Sequence Changes in a Minibinder Against a Pectinesterase Inhibitor Domain

The target was a pectinesterase inhibitor domain-containing protein from Paniceae, possibly one domain of a longer sequence. The binder was a 76-residue minibinder. Every structure and every binding outcome described here was computed by a structure prediction model; none was measured in an assay.

Target sequence: MAPWEGQGRGSAPPIAGAAAPPCVMQKLAIIAVDLLTANATSTSTQIGNQLKKEDNIGGPMRWCLQACQALYGSMLQMQPRCSDLVKDFRYGEAKSCLGQAAREAEQCEAEFVRRRVASPLTVEDGCAFKLAKLASALLQHAGD
Starting binder sequence: KKDKKIREILKELIELYEELKKNVEKLKKKDDDDDDPDPDDPPDDDDKERLKTRARQLKKLEAFIKLVKEFLKAAQ

The predicted pose of the binder on its target:
């Protein structure tokens, strides 16, 4: 007997029928995670292409780009799980996953600050951070 | 109160969207400024694909911003 045989009888009615339904906020969060994934993919590709084409990039810039490549690689490895957690209504775990993505975007930008190198990724890092934070805020509302 | 946090984040995201839009326009202007391509340095296919990818991302981000705005309007 499958454990979800009871889900038909236990279909969760909207807990707050007068409030915006949780699926609206969940759907917006899914879109935000998809945009975060797309931003991270494009940024990771940009970093990789820059490192590949310009083998003689100066030491501090190369170090920063390599650190960001690792951070965006880690972020991208998490994204399918972050997306699945949102789709499965596991919002606490999803917020933790998105928090890590936000921290990784911050860490990439911080590498440039620490080495006093002008960041070529400030807009991309900011976009990743804000998308992760926005998705997390939407999930907080859905958990009401 | 929770709507306020979403509104604050959205405002910051709109500012980044506008900056990303400017960066895409700068990339398009660099292509236009070089009307006589250097035969020893031909246009890079990766640069064209990067511009196309950023333009697509910009369009999707704009659509998402509109959806969040509509959600916030309906939640009032």

The first variant carried two mutations in the binder's loop, Pro42→Glu and Pro43→Asp. Neither proline had a steady contact with the target. Predicted binding was reduced, so the starting design remained the incumbent. The new acidic residues made no steady contact either, although Arg54 of the binder lost its packing against the target's Glu124. The contacts offered little explanation beyond that.

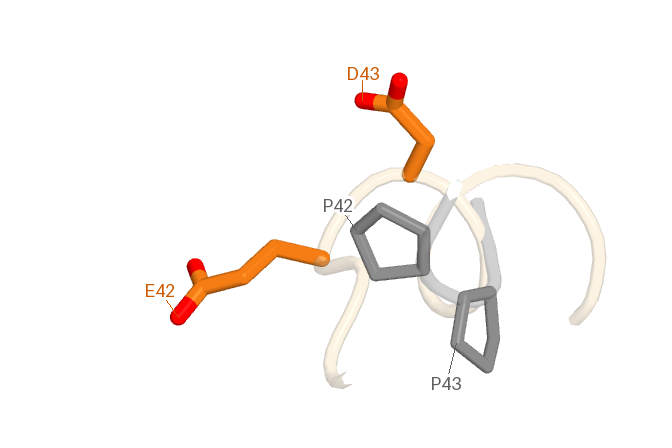
Binder mutations Pro42→Glu and Pro43→Asp, with old side chains in gray and new ones in orange; no target residue, which would be blue, is close enough to be drawn. Each close-up shows one of several predicted models, with close polar atoms joined by dashes; the text counts only contacts that most of the models share.

The next variant changed two residues in the binder's second helix, Gln57→Ser and Leu67→His. Gln57 had lightly touched the target's Asn39 and Ser42, and Leu67 had lightly touched its Leu28 and Ile31. Predicted binding was sharply reduced, and the incumbent stayed. The model gave no reliable placement for the new side chains, so their contacts could not be read. Histidine, more polar than leucine, probably suited the oily Leu28 and Ile31 less well, but the two mutations were not separated.

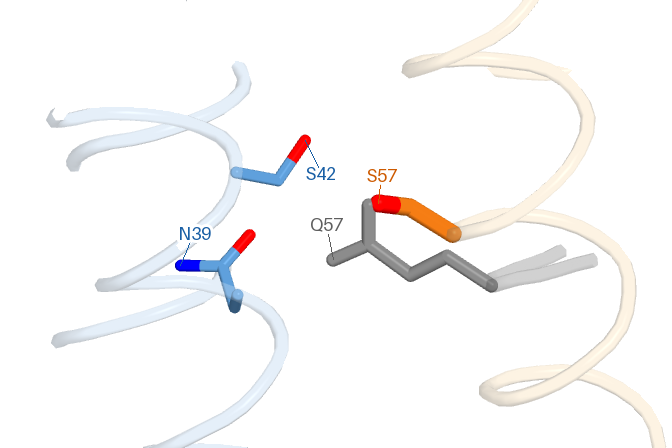
Binder mutation Gln57→Ser beside the target's Asn39 and Ser42.

Another variant combined Lys2→Glu, near the start of the binder's first helix, with Phe64→Ala in the second. Lys2 had rested on the target's His141 and formed a salt bridge with its Asp144. Phe64 had filled a pocket of target residues Leu28, Ile31, Ala32, Leu35, Leu131 and Leu134. Predicted binding was reduced, and the incumbent was kept. The binder shifted: its Lys5 took over the contacts with His141 and Asp144, Glu2 had no steady contact, and Ala64 reached only Ile31. The small alanine probably left much of the pocket empty, though the charge reversal at position 2 may have contributed.

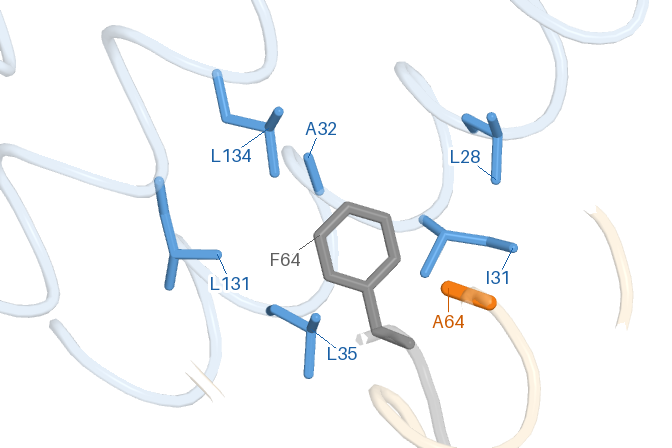
Binder mutation Phe64→Ala among the target's Leu28, Ile31, Ala32, Leu35, Leu131 and Leu134.

Three mutations came next: Leu20→Gln in the first helix, and Leu61→Lys and Leu67→Met in the second. Each leucine had made only light contact with the target: Leu20 with Val123, Leu61 with Leu35 and Leu131, and Leu67 with Leu28 and Ile31. This variant's predicted binding was sharply reduced, leaving the incumbent in place. No trustworthy complex emerged from which to read new contacts. Putting polar glutamine and charged lysine beside oily target residues was a likely problem, but the share of each mutation was unknown.

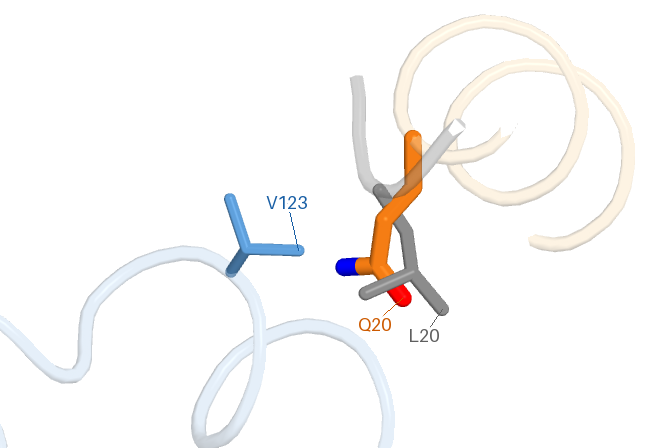
Binder mutation Leu20→Gln near the target's Val123, with the variant laid onto the earlier design's pose.

The following variant joined Asn23→Gln and Asp33→Lys in the first helix with Leu67→Met in the second. Asn23 had brushed the target's Val123, Asp33 had touched nothing steadily, and Leu67 had lightly met Leu28 and Ile31. Predicted binding was improved, and all three mutations passed into a new incumbent. Gln23 now packed against Val123, Lys33 remained without a steady contact, and Met67 kept the light contacts of its predecessor. Arg54 of the binder lost its hydrogen bond to the target's Gln46 and its packing on Glu124. Glutamine's longer side chain may have helped at Val123, but no single mutation could be credited.

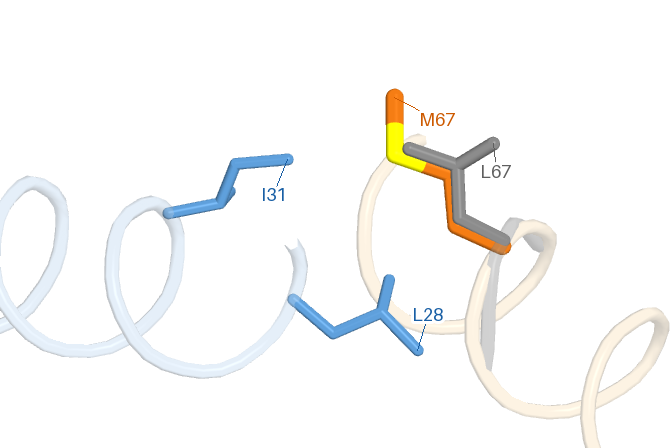
Binder mutation Leu67→Met beside the target's Leu28 and Ile31.

Glu19→Leu in the first helix, Pro42→Glu in the loop and Lys60→Gln in the second helix were then tried together. Glu19 had grazed the target's Val123, Pro42 had no steady contact, and Lys60 had lain against Leu35. Predicted binding was essentially unchanged, and the incumbent was retained. Leu19 and Glu42 had no steady contact, while Gln60 still lay against Leu35. The salt bridge between the binder's Lys2 and the target's Asp144 disappeared without a clear net cost.

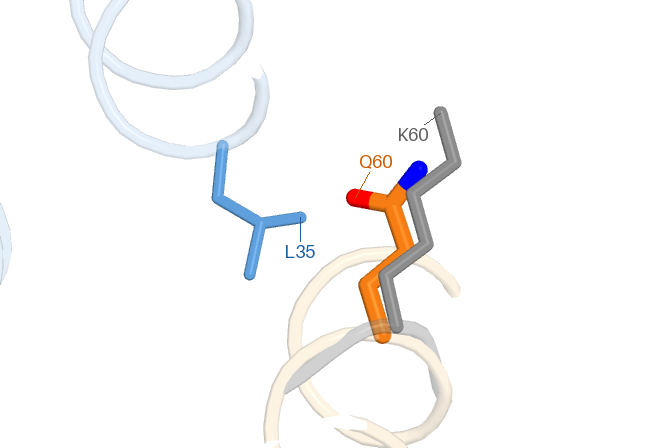
Binder mutation Lys60→Gln beside the target's Leu35.

The next variant had one mutation, Leu13→Phe, in the first helix. Leu13 had packed against the target's Lys130. Predicted binding was sharply reduced, and the incumbent stayed. This happened even though Phe13 touched Lys130, Leu131 and Leu134. Elsewhere, the binder's Phe64 lost its contact with Leu131, and Asp3 lost a hydrogen bond to His141. The bulkier ring may have fitted poorly beside its neighbors; more contacts did not mean better predicted binding.

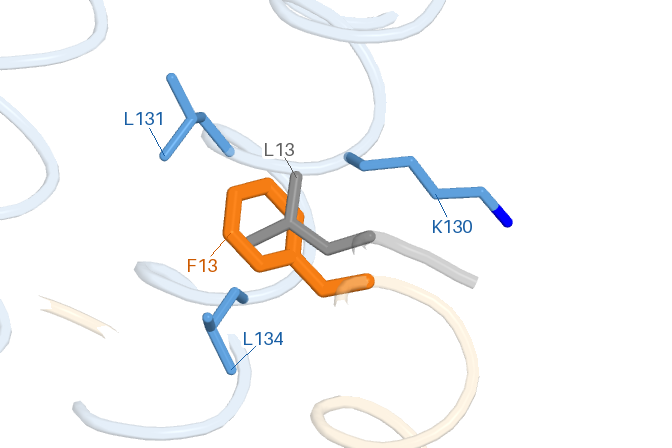
Binder mutation Leu13→Phe near the target's Lys130, Leu131 and Leu134.

Leu16→Val, also in the first helix, was tested alone. Leu16 had packed against the target's Gly126, Cys127 and Lys130. Predicted binding was improved, and Val16 entered the new incumbent. Valine kept steady packing only on Cys127, so the contact list did not explain the gain. Its smaller size may have eased crowding.

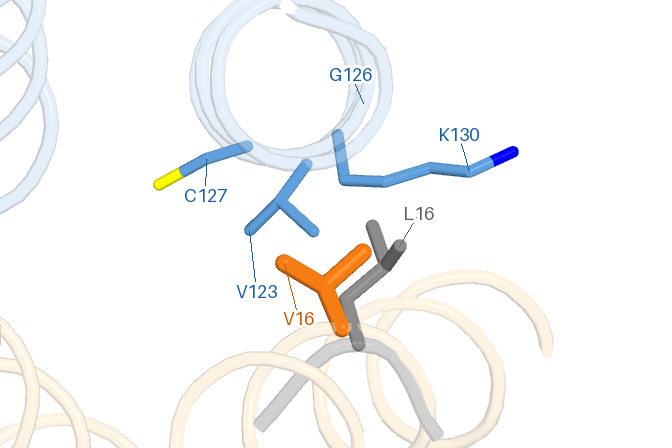
Binder mutation Leu16→Val near the target's Val123, Gly126, Cys127 and Lys130.

Three mutations in the second helix followed: Thr53→Ala, Lys60→Asp and Leu61→Lys. Thr53 had lightly touched the target's Ser42, Lys60 had packed on Leu35, and Leu61 had lightly touched Leu131. Predicted binding was sharply reduced, and the incumbent held. The model again gave no dependable view of the new contacts. A charged lysine in place of Leu61 was probably unfavorable beside oily Leu131, but this variant did not isolate it.

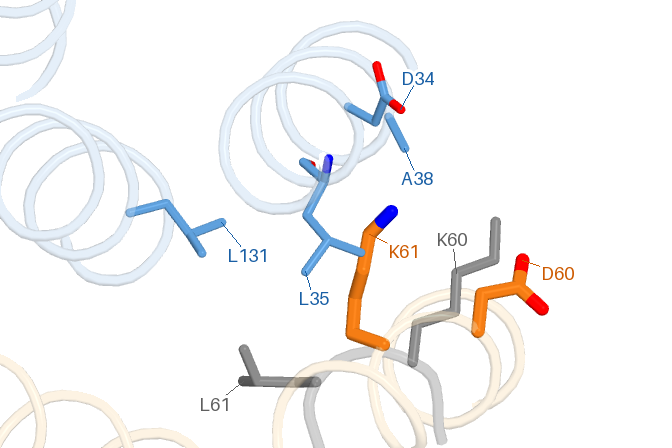
Binder mutations Leu61→Lys and Lys60→Asp near the target's Asp34, Leu35, Ala38 and Leu131, with the variant laid onto the earlier design's pose.

Another variant combined Tyr17→Phe in the first helix, Pro43→Asp in the loop and Lys60→Asp in the second helix. Neither Tyr17 nor Pro43 had a steady target contact; Lys60 lay against the target's Leu35. Predicted binding was sharply reduced, and the incumbent was unchanged. Asp43 gained a salt bridge with the target's Lys53, and the binder's Gln57 gained a hydrogen bond to Ser42. Against that, Asp60 only grazed Leu35, Lys2 lost its contacts with Asp144, and Asp3 lost its hydrogen bond to His141. The lost contacts at the start of the first helix may have outweighed the gains.

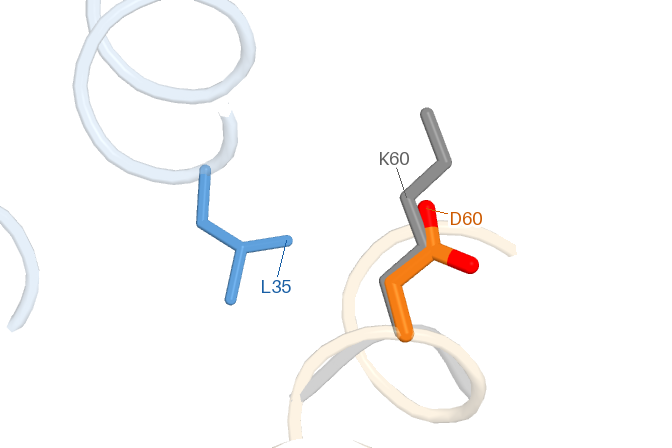
Binder mutation Lys60→Asp beside the target's Leu35, from the variant that also carried Tyr17→Phe and Pro43→Asp.

Lys60→Asp returned with Pro42→Glu. As before, Lys60 packed on the target's Leu35 and Pro42 touched nothing steadily. Predicted binding was about unchanged, so the incumbent stood. Asp60 still packed on Leu35, Glu42 made no steady contact, and Asp3 lost its hydrogen bond to His141. Lys60→Asp was therefore tolerated here, which suggested that its partners mattered more in the two preceding variants.

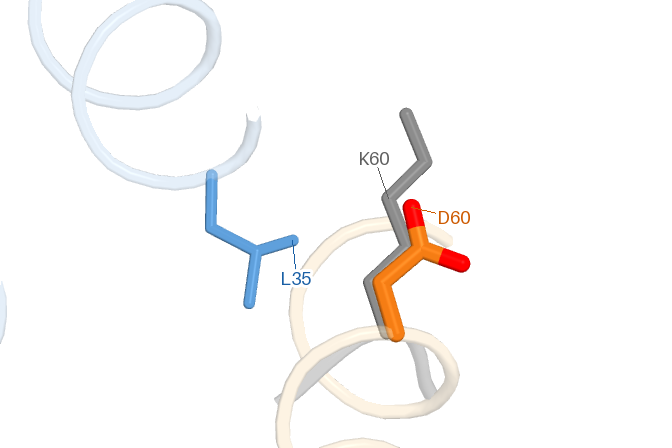
Binder mutation Lys60→Asp beside the target's Leu35, from the variant that also carried Pro42→Glu.

The first helix then received Lys2→Asn and Val16→Met. Lys2 had packed on the target's His141 and Asp144 and formed a salt bridge with Asp144; Val16 had packed on Cys127. Predicted binding was sharply reduced, and the incumbent remained. Asn2 kept only His141, and Met16 touched Cys127 lightly. The binder's Arg50 also came close to the target's Lys53, two like charges. Uncharged asparagine could not replace the salt bridge, but the larger Met16 may have shared the blame.

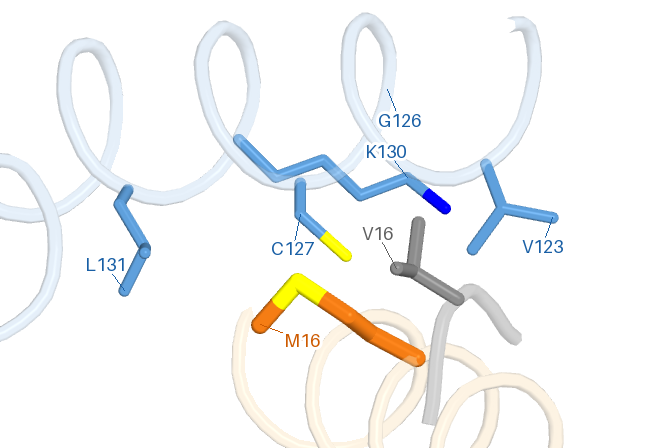
Binder mutation Val16→Met near the target's Val123, Gly126, Cys127, Lys130 and Leu131.

Leu13→Phe was tried again, now with Val16 nearby in the incumbent. Leu13 had packed on the target's Lys130 and Leu131. Predicted binding was reduced, and the incumbent was kept. Phe13 held both contacts, while the binder's Phe64 lost Leu131 and Leu61 gained Leu35. As in the earlier test, the larger aromatic ring probably fitted less well than leucine.

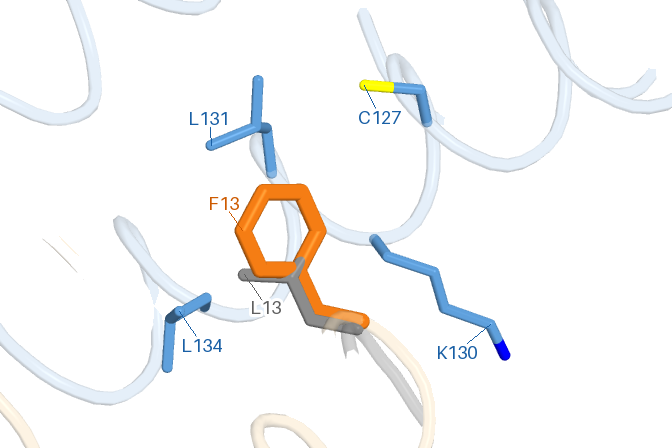
Binder mutation Leu13→Phe near the target's Cys127, Lys130, Leu131 and Leu134.

Next came Ile6→Gly in the first helix with Phe71→Tyr in the second. Ile6 had packed on the target's Ala137, Leu138 and His141, and Phe71 on Val24, Met25 and Leu28. Predicted binding was sharply reduced, so neither mutation was carried forward. Gly6 only brushed Leu134, whereas Tyr71 kept all three contacts. Losing the oily side chain at position 6 was the likelier cause, although the pair was never split.

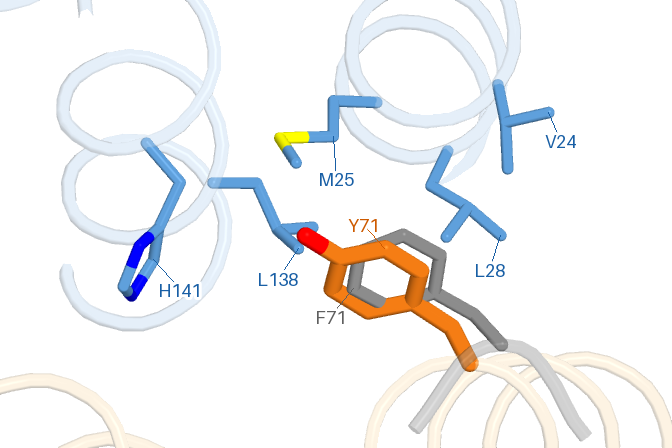
Binder mutation Phe71→Tyr near the target's Val24, Met25, Leu28, Leu138 and His141.

A further variant paired Leu20→Met in the first helix with Arg50→Leu in the second. Leu20 had packed on the target's Val123, while Arg50 had no steady contact. Predicted binding was improved, and both mutations joined the new incumbent. Met20 reached Cys127 as well as Val123, and Leu50 packed on Ser42 and Gln46. The binder's Asp46 and Asp47 gained salt bridges with the target's Lys52 and Lys53, and Arg54 gained a hydrogen bond to the backbone of Ser42. Removing a positive charge near those lysines may have helped, but the two mutations were not tested apart.

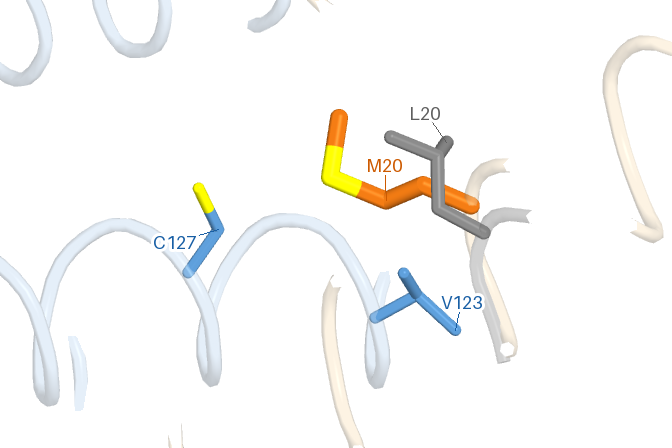
Binder mutation Leu20→Met beside the target's Val123 and Cys127.

Asp3→Thr in the first helix and Phe64→Ile in the second were then combined. Asp3 had lightly touched the target's His141, and Phe64 had packed on Leu28, Ile31, Ala32, Leu35, Leu131 and Leu134. Predicted binding was sharply reduced, and the incumbent stayed. Thr3 still touched His141 lightly, but Ile64 kept only Ile31, Ala32 and Leu35. The salt bridges from Asp46 and Asp47 were also lost. Isoleucine probably filled the pocket less fully than phenylalanine, though Asp3→Thr could have contributed.

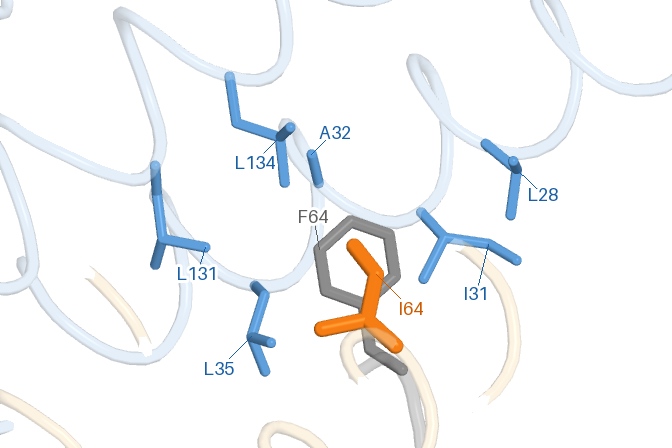
Binder mutation Phe64→Ile among the target's Leu28, Ile31, Ala32, Leu35, Leu131 and Leu134.

The overall best design was therefore the variant with Met20 and Leu50, which also carried Val16, Gln23, Lys33 and Met67. Its predicted binding was greatly improved over the starting design.

Final binder sequence: KKDKKIREILKELIEVYEEMKKQVEKLKKKDDKDDDPDPDDPPDDDDKELLKTRARQLKKLEAFIKMVKEFLKAAQ

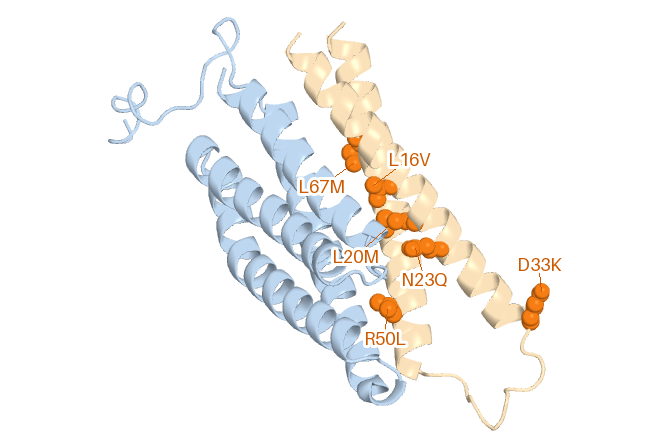
The whole final complex, with the target in pale blue, the binder in pale orange and the side chains that differ from the start as orange spheres.

For this target, the predictions favored an oily core flanked by matched charges. At binder position 64, a large aromatic side chain suited the pocket around the target's Leu28, Ile31, Leu35, Leu131 and Leu134; alanine and isoleucine both appeared in weaker variants, each with a partner mutation. Position 71 also supplied an aromatic ring, and position 6 an oily side chain near Ala137, Leu138 and His141. Position 13 favored leucine over phenylalanine, the clearest warning against added bulk because it was tested alone twice. Position 16 favored valine over leucine. Methionine served at positions 20 and 67 within improved combinations.

At the edges, the predictions favored lysine at position 2 near the target's Asp144, and acidic residues at 44, 46 and 47 near Lys52 and Lys53. Arg54 paired with Glu124, while leucine at position 50 accompanied an improvement. Position 60 was forgiving. The choices to avoid were lysine at position 61 and, more tentatively, aspartate at 43, since each appeared only in weaker variants and never alone.